# Designing a minibinder against an archaeal dephospho-CoA kinase

A glycine, with no side chain to shield its backbone, lies just past a short helix on the target, the GTP-dependent dephospho-CoA kinase of a Nitrososphaerota archaeon. A 64-residue helical minibinder is modelled against this glycine and its surroundings. Every structure and outcome here comes from computation, and no affinity has been measured.

Target sequence: MEVKNLPEKYRDFLKRPFGELITSSKPSLQEINSIIKDPSYLITVGDASSENISELGIKSNIQIIDLMERRNKRTFPNLTWNEKRSINNPPGTLSTESIILLRDLIKQKIDSLIIVDGEEDLLALPSILFAPINAHVLYGQPNEGLVIVSITESLKVKVYDILSEMGFDKNILKY

Starting binder: PSEKEREKALEEAKKLAKLNQPYKQALEAYEKGDKSLFDKIPKNYQEMIKKNSPVFYELIQELQ

The glycine is the target's Gly57, in a loop with Ile58 after the helical residues Ser54, Glu55 and Leu56. Another target helix supplies Leu29, Gln30, Ile32 and Asn33, followed by a loop running from Ile36 to Pro39. All changes are made in the binder, and each variant is built on and compared with the best design so far.

## N20D

What does N20D do in the loop after the binder's first helix? The variant is predicted to bind far worse. Asn20 packs against the target's Leu29 and Gly57 and hydrogen-bonds to the Leu56 backbone, whereas the variant has no reliable placement on the target. Aspartate has a similar shape but lacks the amide hydrogen-bond donor, and it probably puts an unpaired charge in a sheltered spot.

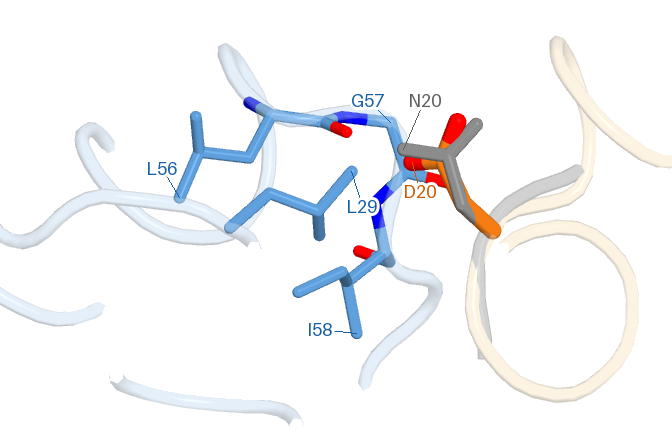
N20D, overlaid on the earlier design's pose near target Leu29, Leu56, Gly57 and Ile58, with the old side chain gray, the new one orange and target residues blue. Dashes in these pictures mark polar contacts in a single prediction; the text counts only contacts that most of the models share.

## Y45E

How does Y45E fare in the fourth helix? It is predicted to be harmful. Tyr45 lies against the target's Glu55 and Gly57 and hydrogen-bonds to the Ser54 backbone. With glutamate, the binding pose becomes uncertain. Losing the ring and bringing a negative charge near Glu55 could both contribute.

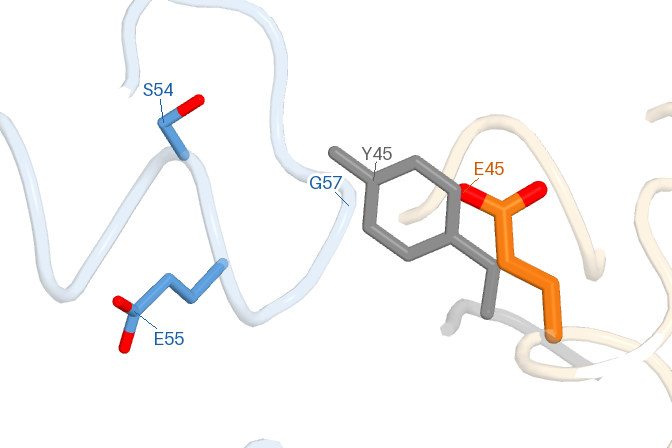
Y45E beside target Ser54, Glu55 and Gly57.

## Y23F

Does Y23F matter in the second helix? It is predicted to be neutral, so tyrosine stays. Either ring rests on the target's Leu29, suggesting that the hydroxyl adds little. Elsewhere, a backbone hydrogen bond between binder Lys15 and target Asn33 disappears at no evident net cost.

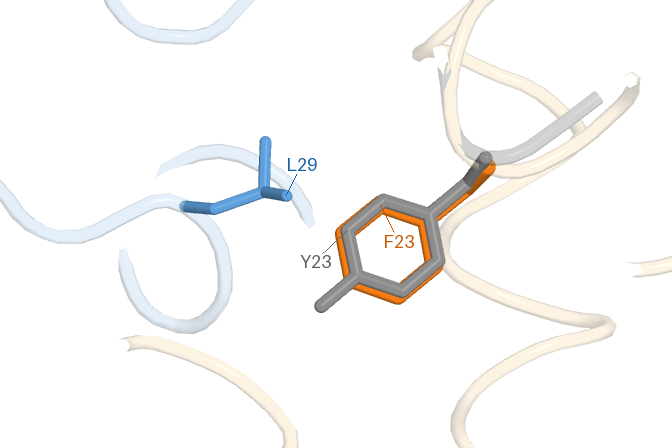
Y23F next to target Leu29.

## L19F

What follows from L19F in the first helix? The variant is predicted to bind about as well, and leucine is kept. Leu19 touches the target's Asn33, Ile36, Pro39 and Ile58, while phenylalanine retains only Pro39 and Ile58. Binder Met48 and Asn52 now reach target Leu29 as Asn20 leaves it, and hydrogen bonds to target Asn33 and Gln30 vanish. These shifts may roughly cancel.

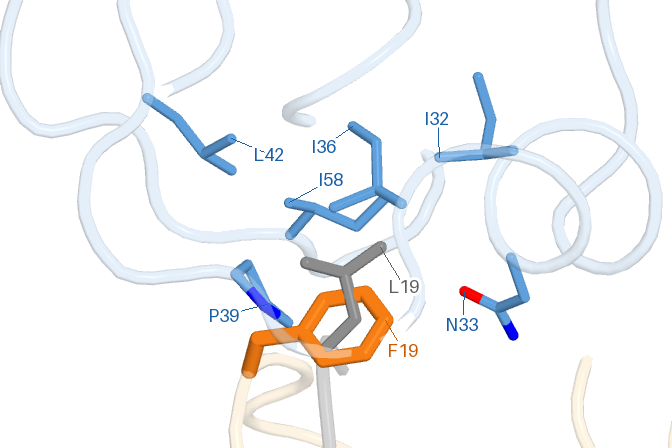
L19F among target Ile32, Asn33, Ile36, Pro39, Leu42 and Ile58.

## K15D/K18Q

What happens with K15D/K18Q in the first helix? The pair brings a large predicted loss. Lys15 makes a backbone hydrogen bond to the target's Asn33, and Lys18 only grazes Lys37 and Pro39. The variant cannot be placed with confidence. Its more negative charge might be unwelcome near target Asp38, but the old contacts offer little explanation, and neither change can be blamed alone.

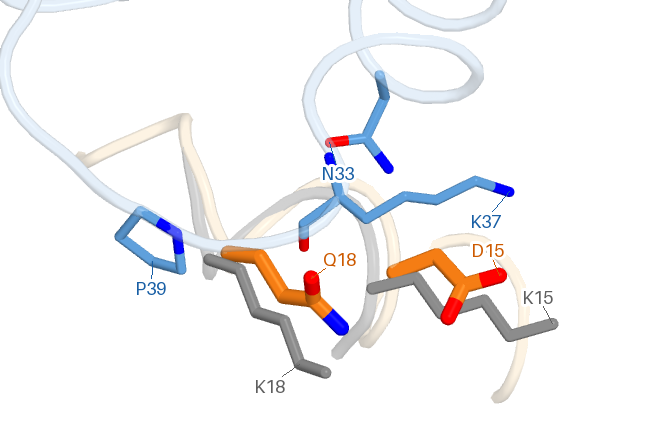
K15D/K18Q near target Asn33, Lys37 and Pro39.

## L16M

Does L16M make a difference in the first helix? It is predicted to be harmless but no improvement, so it is not adopted. Methionine keeps leucine's contact with the target's Leu29 and also reaches Gln30. Hydrogen bonds from binder Lys15 to target Asn33 and from binder Asn52 to target Gln30 are lost. Either nonpolar side chain seems to serve here.

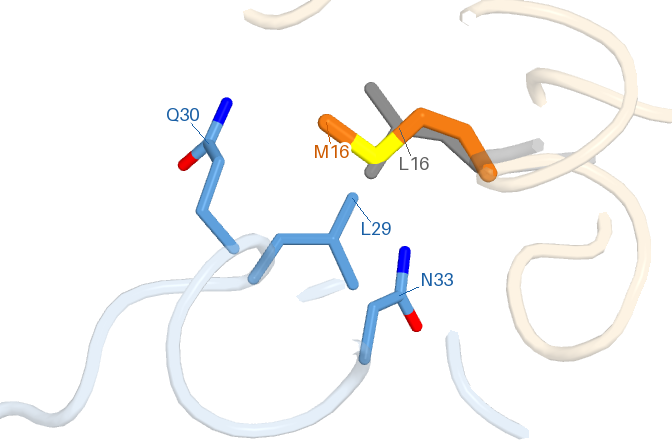
L16M facing target Leu29, Gln30 and Asn33.

## L19W

How does L19W compare? It is predicted to bind better and becomes the best design so far. Tryptophan keeps leucine's contacts with the target's Ile36, Pro39 and Ile58, trades Asn33 for Ile32 and Leu42, and forms a backbone-to-backbone hydrogen bond with Lys59. Reaching further into this hydrophobic patch may outweigh the hydrogen bonds to target Asn33 and Gln30 lost elsewhere.

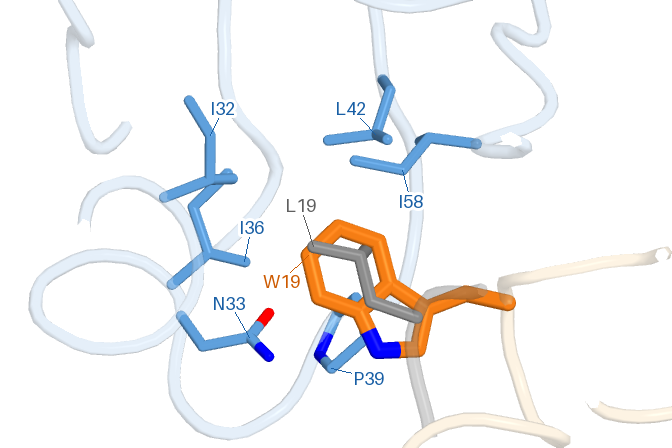
L19W among target Ile32, Asn33, Ile36, Pro39, Leu42 and Ile58.

## N20S/Y45F

What comes of adding N20S/Y45F? The result is a predicted gain, and both changes join Trp19 in the best design so far. Ser20 preserves asparagine's hydrogen bond to the target's Leu56 backbone and touches Leu29 in place of Gly57. Phe45 still covers target Glu55 and Gly57, but has no hydroxyl to bond with Ser54.

Binder Asn52 regains its hydrogen bond to target Gln30, Lys18 settles against target Pro39, and Trp19 exchanges its bond to target Lys59 for contact with Asp38. The smaller side chains may let the binder seat differently, though their separate contributions are unknown.

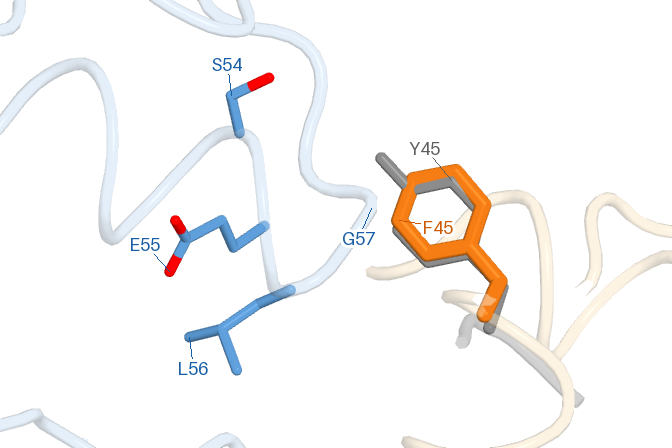
Y45F beside target Ser54, Glu55, Leu56 and Gly57.

## E12R

What is the effect of E12R in the first helix? It is predicted to be strongly deleterious. Glu12 now hydrogen-bonds to the target's Gln30, whereas arginine merely leans against it. A carboxylate can accept a hydrogen bond from glutamine's amide and arginine's side chain cannot, which plausibly explains part of the loss.

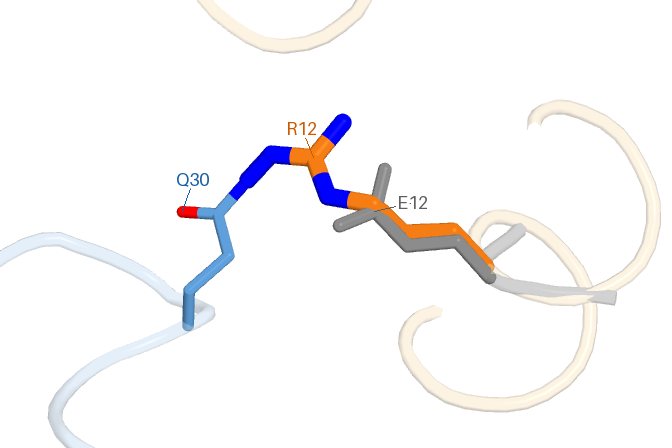
E12R opposite target Gln30.

## K18V/W19Y

Where does K18V/W19Y leave the design? It is predicted to bind worse. Valine, like lysine, touches the target's Pro39. Tyrosine keeps the hydrogen bond that Trp19 now makes to target Asn33 and adds one to the Ile36 backbone, but loses contact with Asp38 and Ile58. Poorer hydrophobic coverage could be responsible, as could valine's weak preference for helices.

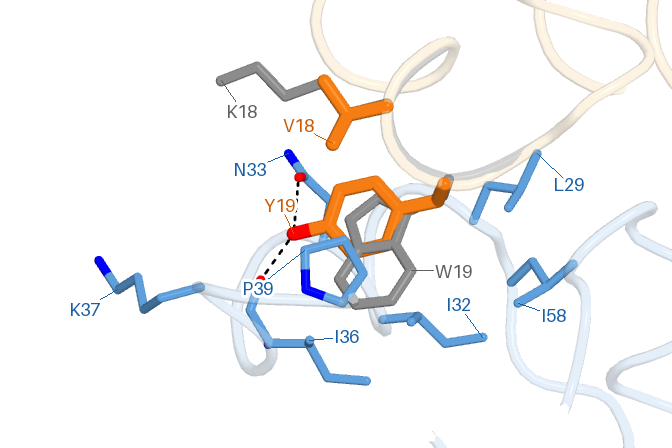
K18V/W19Y near target Asn33, Ile36, Pro39 and Ile58.

## K18Q/F45W

How about K18Q/F45W? This combination gives a predicted loss. Gln18 only brushes the target's Pro39, where lysine made firmer contact. Trp45 stays on target Gly57 but leaves Glu55 for Asn78, which also gains a hydrogen bond with binder Asn44. Trp19 loses contact with target Asp38. The larger ring may shift the binder unfavorably, but the two changes cannot be separated.

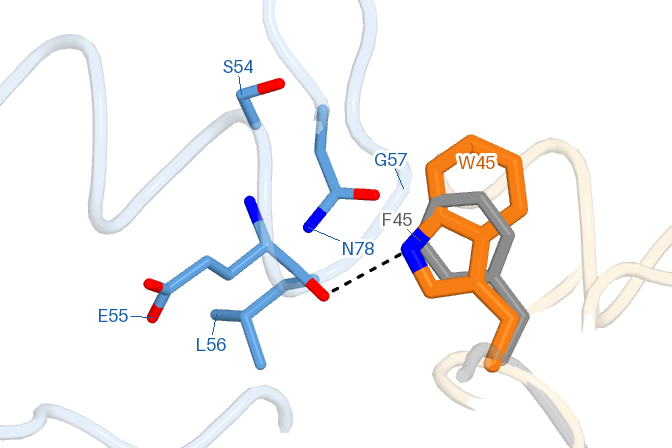
F45W near target Ser54, Glu55, Leu56, Gly57 and Asn78.

## E12G

What does E12G do? The variant is predicted to bind worse. The hydrogen bond from Glu12 to the target's Gln30 is gone, and glycine makes no lasting contact in its place. Glycine may also loosen the helix. Together with E12R, this suggests that glutamate itself is useful, beyond simply being smaller than arginine.

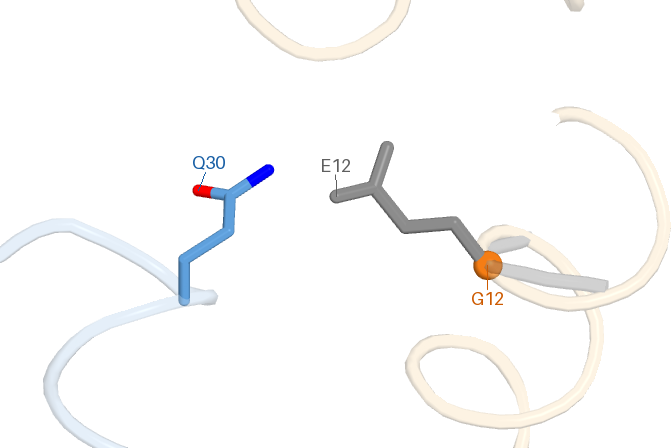
E12G opposite target Gln30.

## Y23R/S53D

How does the design respond to Y23R/S53D? The pair is predicted to be very harmful. Tyr23 rests on the target's Leu29, and Ser53, in a binder loop, scarcely reaches Gln30. No dependable pose emerges for the variant. Replacing a ring with a charged group beside leucine is a plausible cause, although Asp53 may share the responsibility.

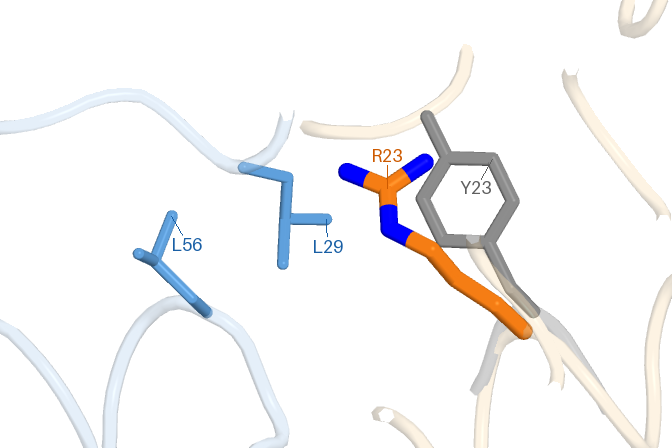
Y23R, overlaid on the earlier design's pose, near target Leu29 and Leu56.

## L16Q/K18R

What results from L16Q/K18R? These changes are predicted to be deleterious. Gln16 keeps leucine's contact with the target's Leu29 and adds a hydrogen bond to Asn33. Arg18 stays on target Pro39 and gains a salt bridge with Asp38 and a hydrogen bond to the Lys37 backbone.

The added contacts do not explain the outcome. Exposed polar interactions compete with water and may not repay the loss of a nonpolar partner for Leu29, but neither change is tested alone.

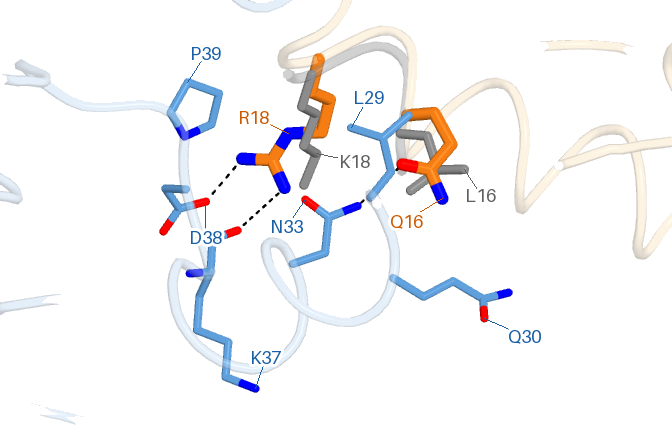
L16Q/K18R near target Leu29, Asn33, Lys37, Asp38 and Pro39.

## S20F

What does S20F do in the loop? The variant is predicted to bind much worse. Ser20 tucks against the target's Leu29 and hydrogen-bonds to the Leu56 backbone, while the phenylalanine variant has no well-defined pose. The ring is probably too bulky and offers no side-chain hydrogen bond. Considered alongside N20D, this points to a small, uncharged, polar residue here.

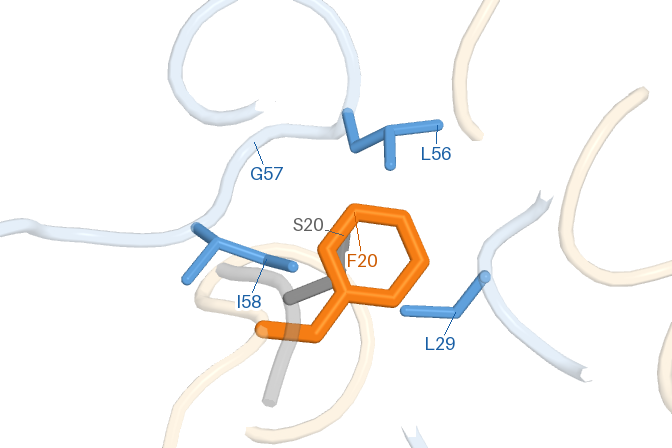
S20F beside target Leu29, Leu56, Gly57 and Ile58.

## E12N

How does E12N fare? It comes out as a predicted loss. Asparagine can form hydrogen bonds, yet it keeps no steady contact with the target, so the link from Glu12 to target Gln30 disappears. A new hydrogen bond between binder Asn44 and target Asn78 apparently does not compensate. Glutamate's extra length, its charge or both seem to matter.

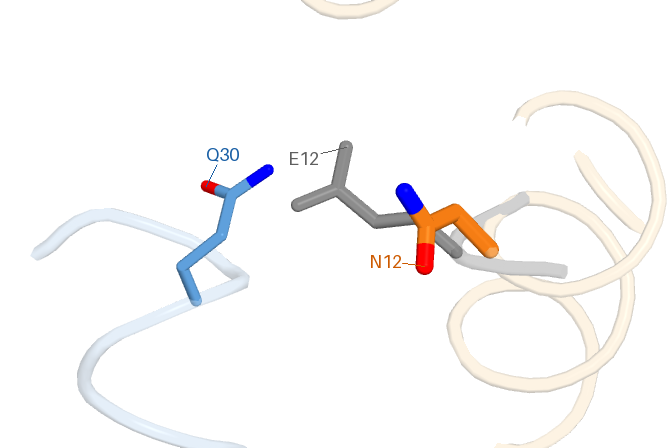
E12N opposite target Gln30.

## W19L

What happens when W19L restores the original residue? The variant is predicted to bind far better and becomes the best design so far. Leucine gives up tryptophan's hydrogen bond to the target's Asn33 and its contact with Asp38. It still packs against Asn33, Ile36, Pro39 and Ile58, and adds Leu29 and Ile32. Binder Glu12 and Leu16 also pack against target Gln30, while Lys18 leaves Pro39.

Tryptophan is favored alongside Asn20 and Tyr45, but leucine is favored alongside Ser20 and Phe45. The neighbors probably alter how position 19 meets the patch, which makes an earlier choice worth revisiting.

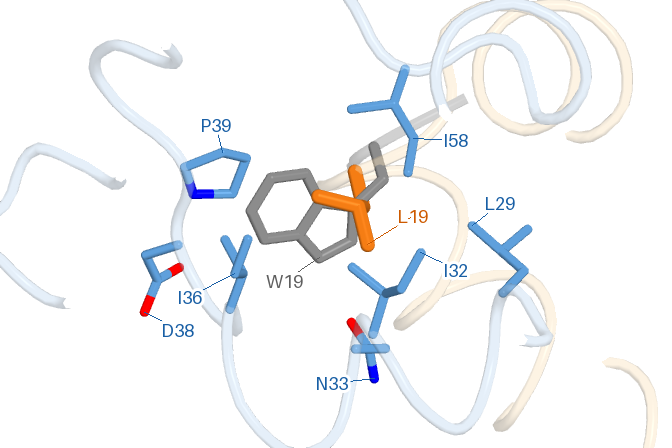
W19L among target Leu29, Ile32, Asn33, Ile36, Asp38, Pro39 and Ile58.

## The resulting design

The best design overall differs from the start only by N20S/Y45F. It is predicted to bind far better than the starting binder, and its interface is modelled with confidence.

Final binder: PSEKEREKALEEAKKLAKLSQPYKQALEAYEKGDKSLFDKIPKNFQEMIKKNSPVFYELIQELQ

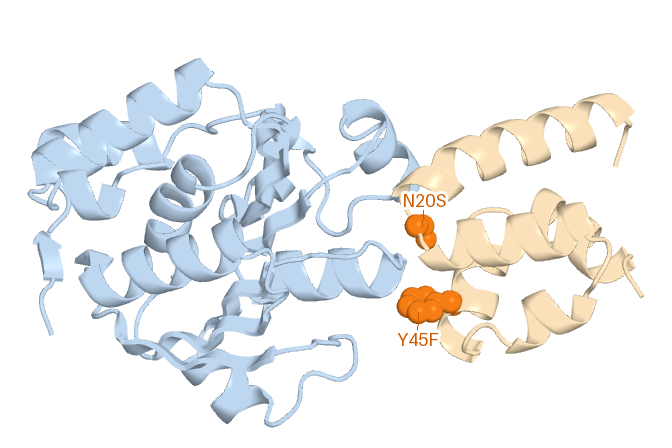
The whole final complex, with the target pale blue, the binder pale orange and the side chains that differ from the start as orange spheres.

## What this target wants from a binder

The predictions favor nonpolar side chains over the target's hydrophobic patch. Binder Leu19 spans target Leu29, Ile32, Ile36, Pro39 and Ile58, and is preferred to tryptophan once Ser20 and Phe45 are present. Target Leu29 also receives leucine or methionine from position 16 and tyrosine or phenylalanine from position 23.

Around the target's Gly57, the models favor a small, neutral hydrogen-bonding residue at position 20, bonded to the Leu56 backbone, and a ring at position 45 covering Glu55 and Gly57. Serine and phenylalanine are the best pairing tried. Binder Gln21 bonds backbone to backbone with Gly57, Pro22 packs against it and Met48 lies on Leu56, although these three positions are never varied.

Among the polar contacts, glutamate is the favored partner for target Gln30 at position 12. Binder Asn52 also hydrogen-bonds to Gln30, and Lys18 forms a salt bridge with target Asp38 in the final model.

The predictions argue against aspartate or phenylalanine at position 20, glutamate at 45, and arginine, glycine or asparagine at 12. Evidence from paired changes also cautions, less firmly, against polar or charged replacements at 16 and 23, tryptophan at 45, and removing the lysines at 15 and 18. Extra hydrogen bonds alone do not ensure a predicted gain, and the favored design combines well-placed polar contacts with broad hydrophobic coverage.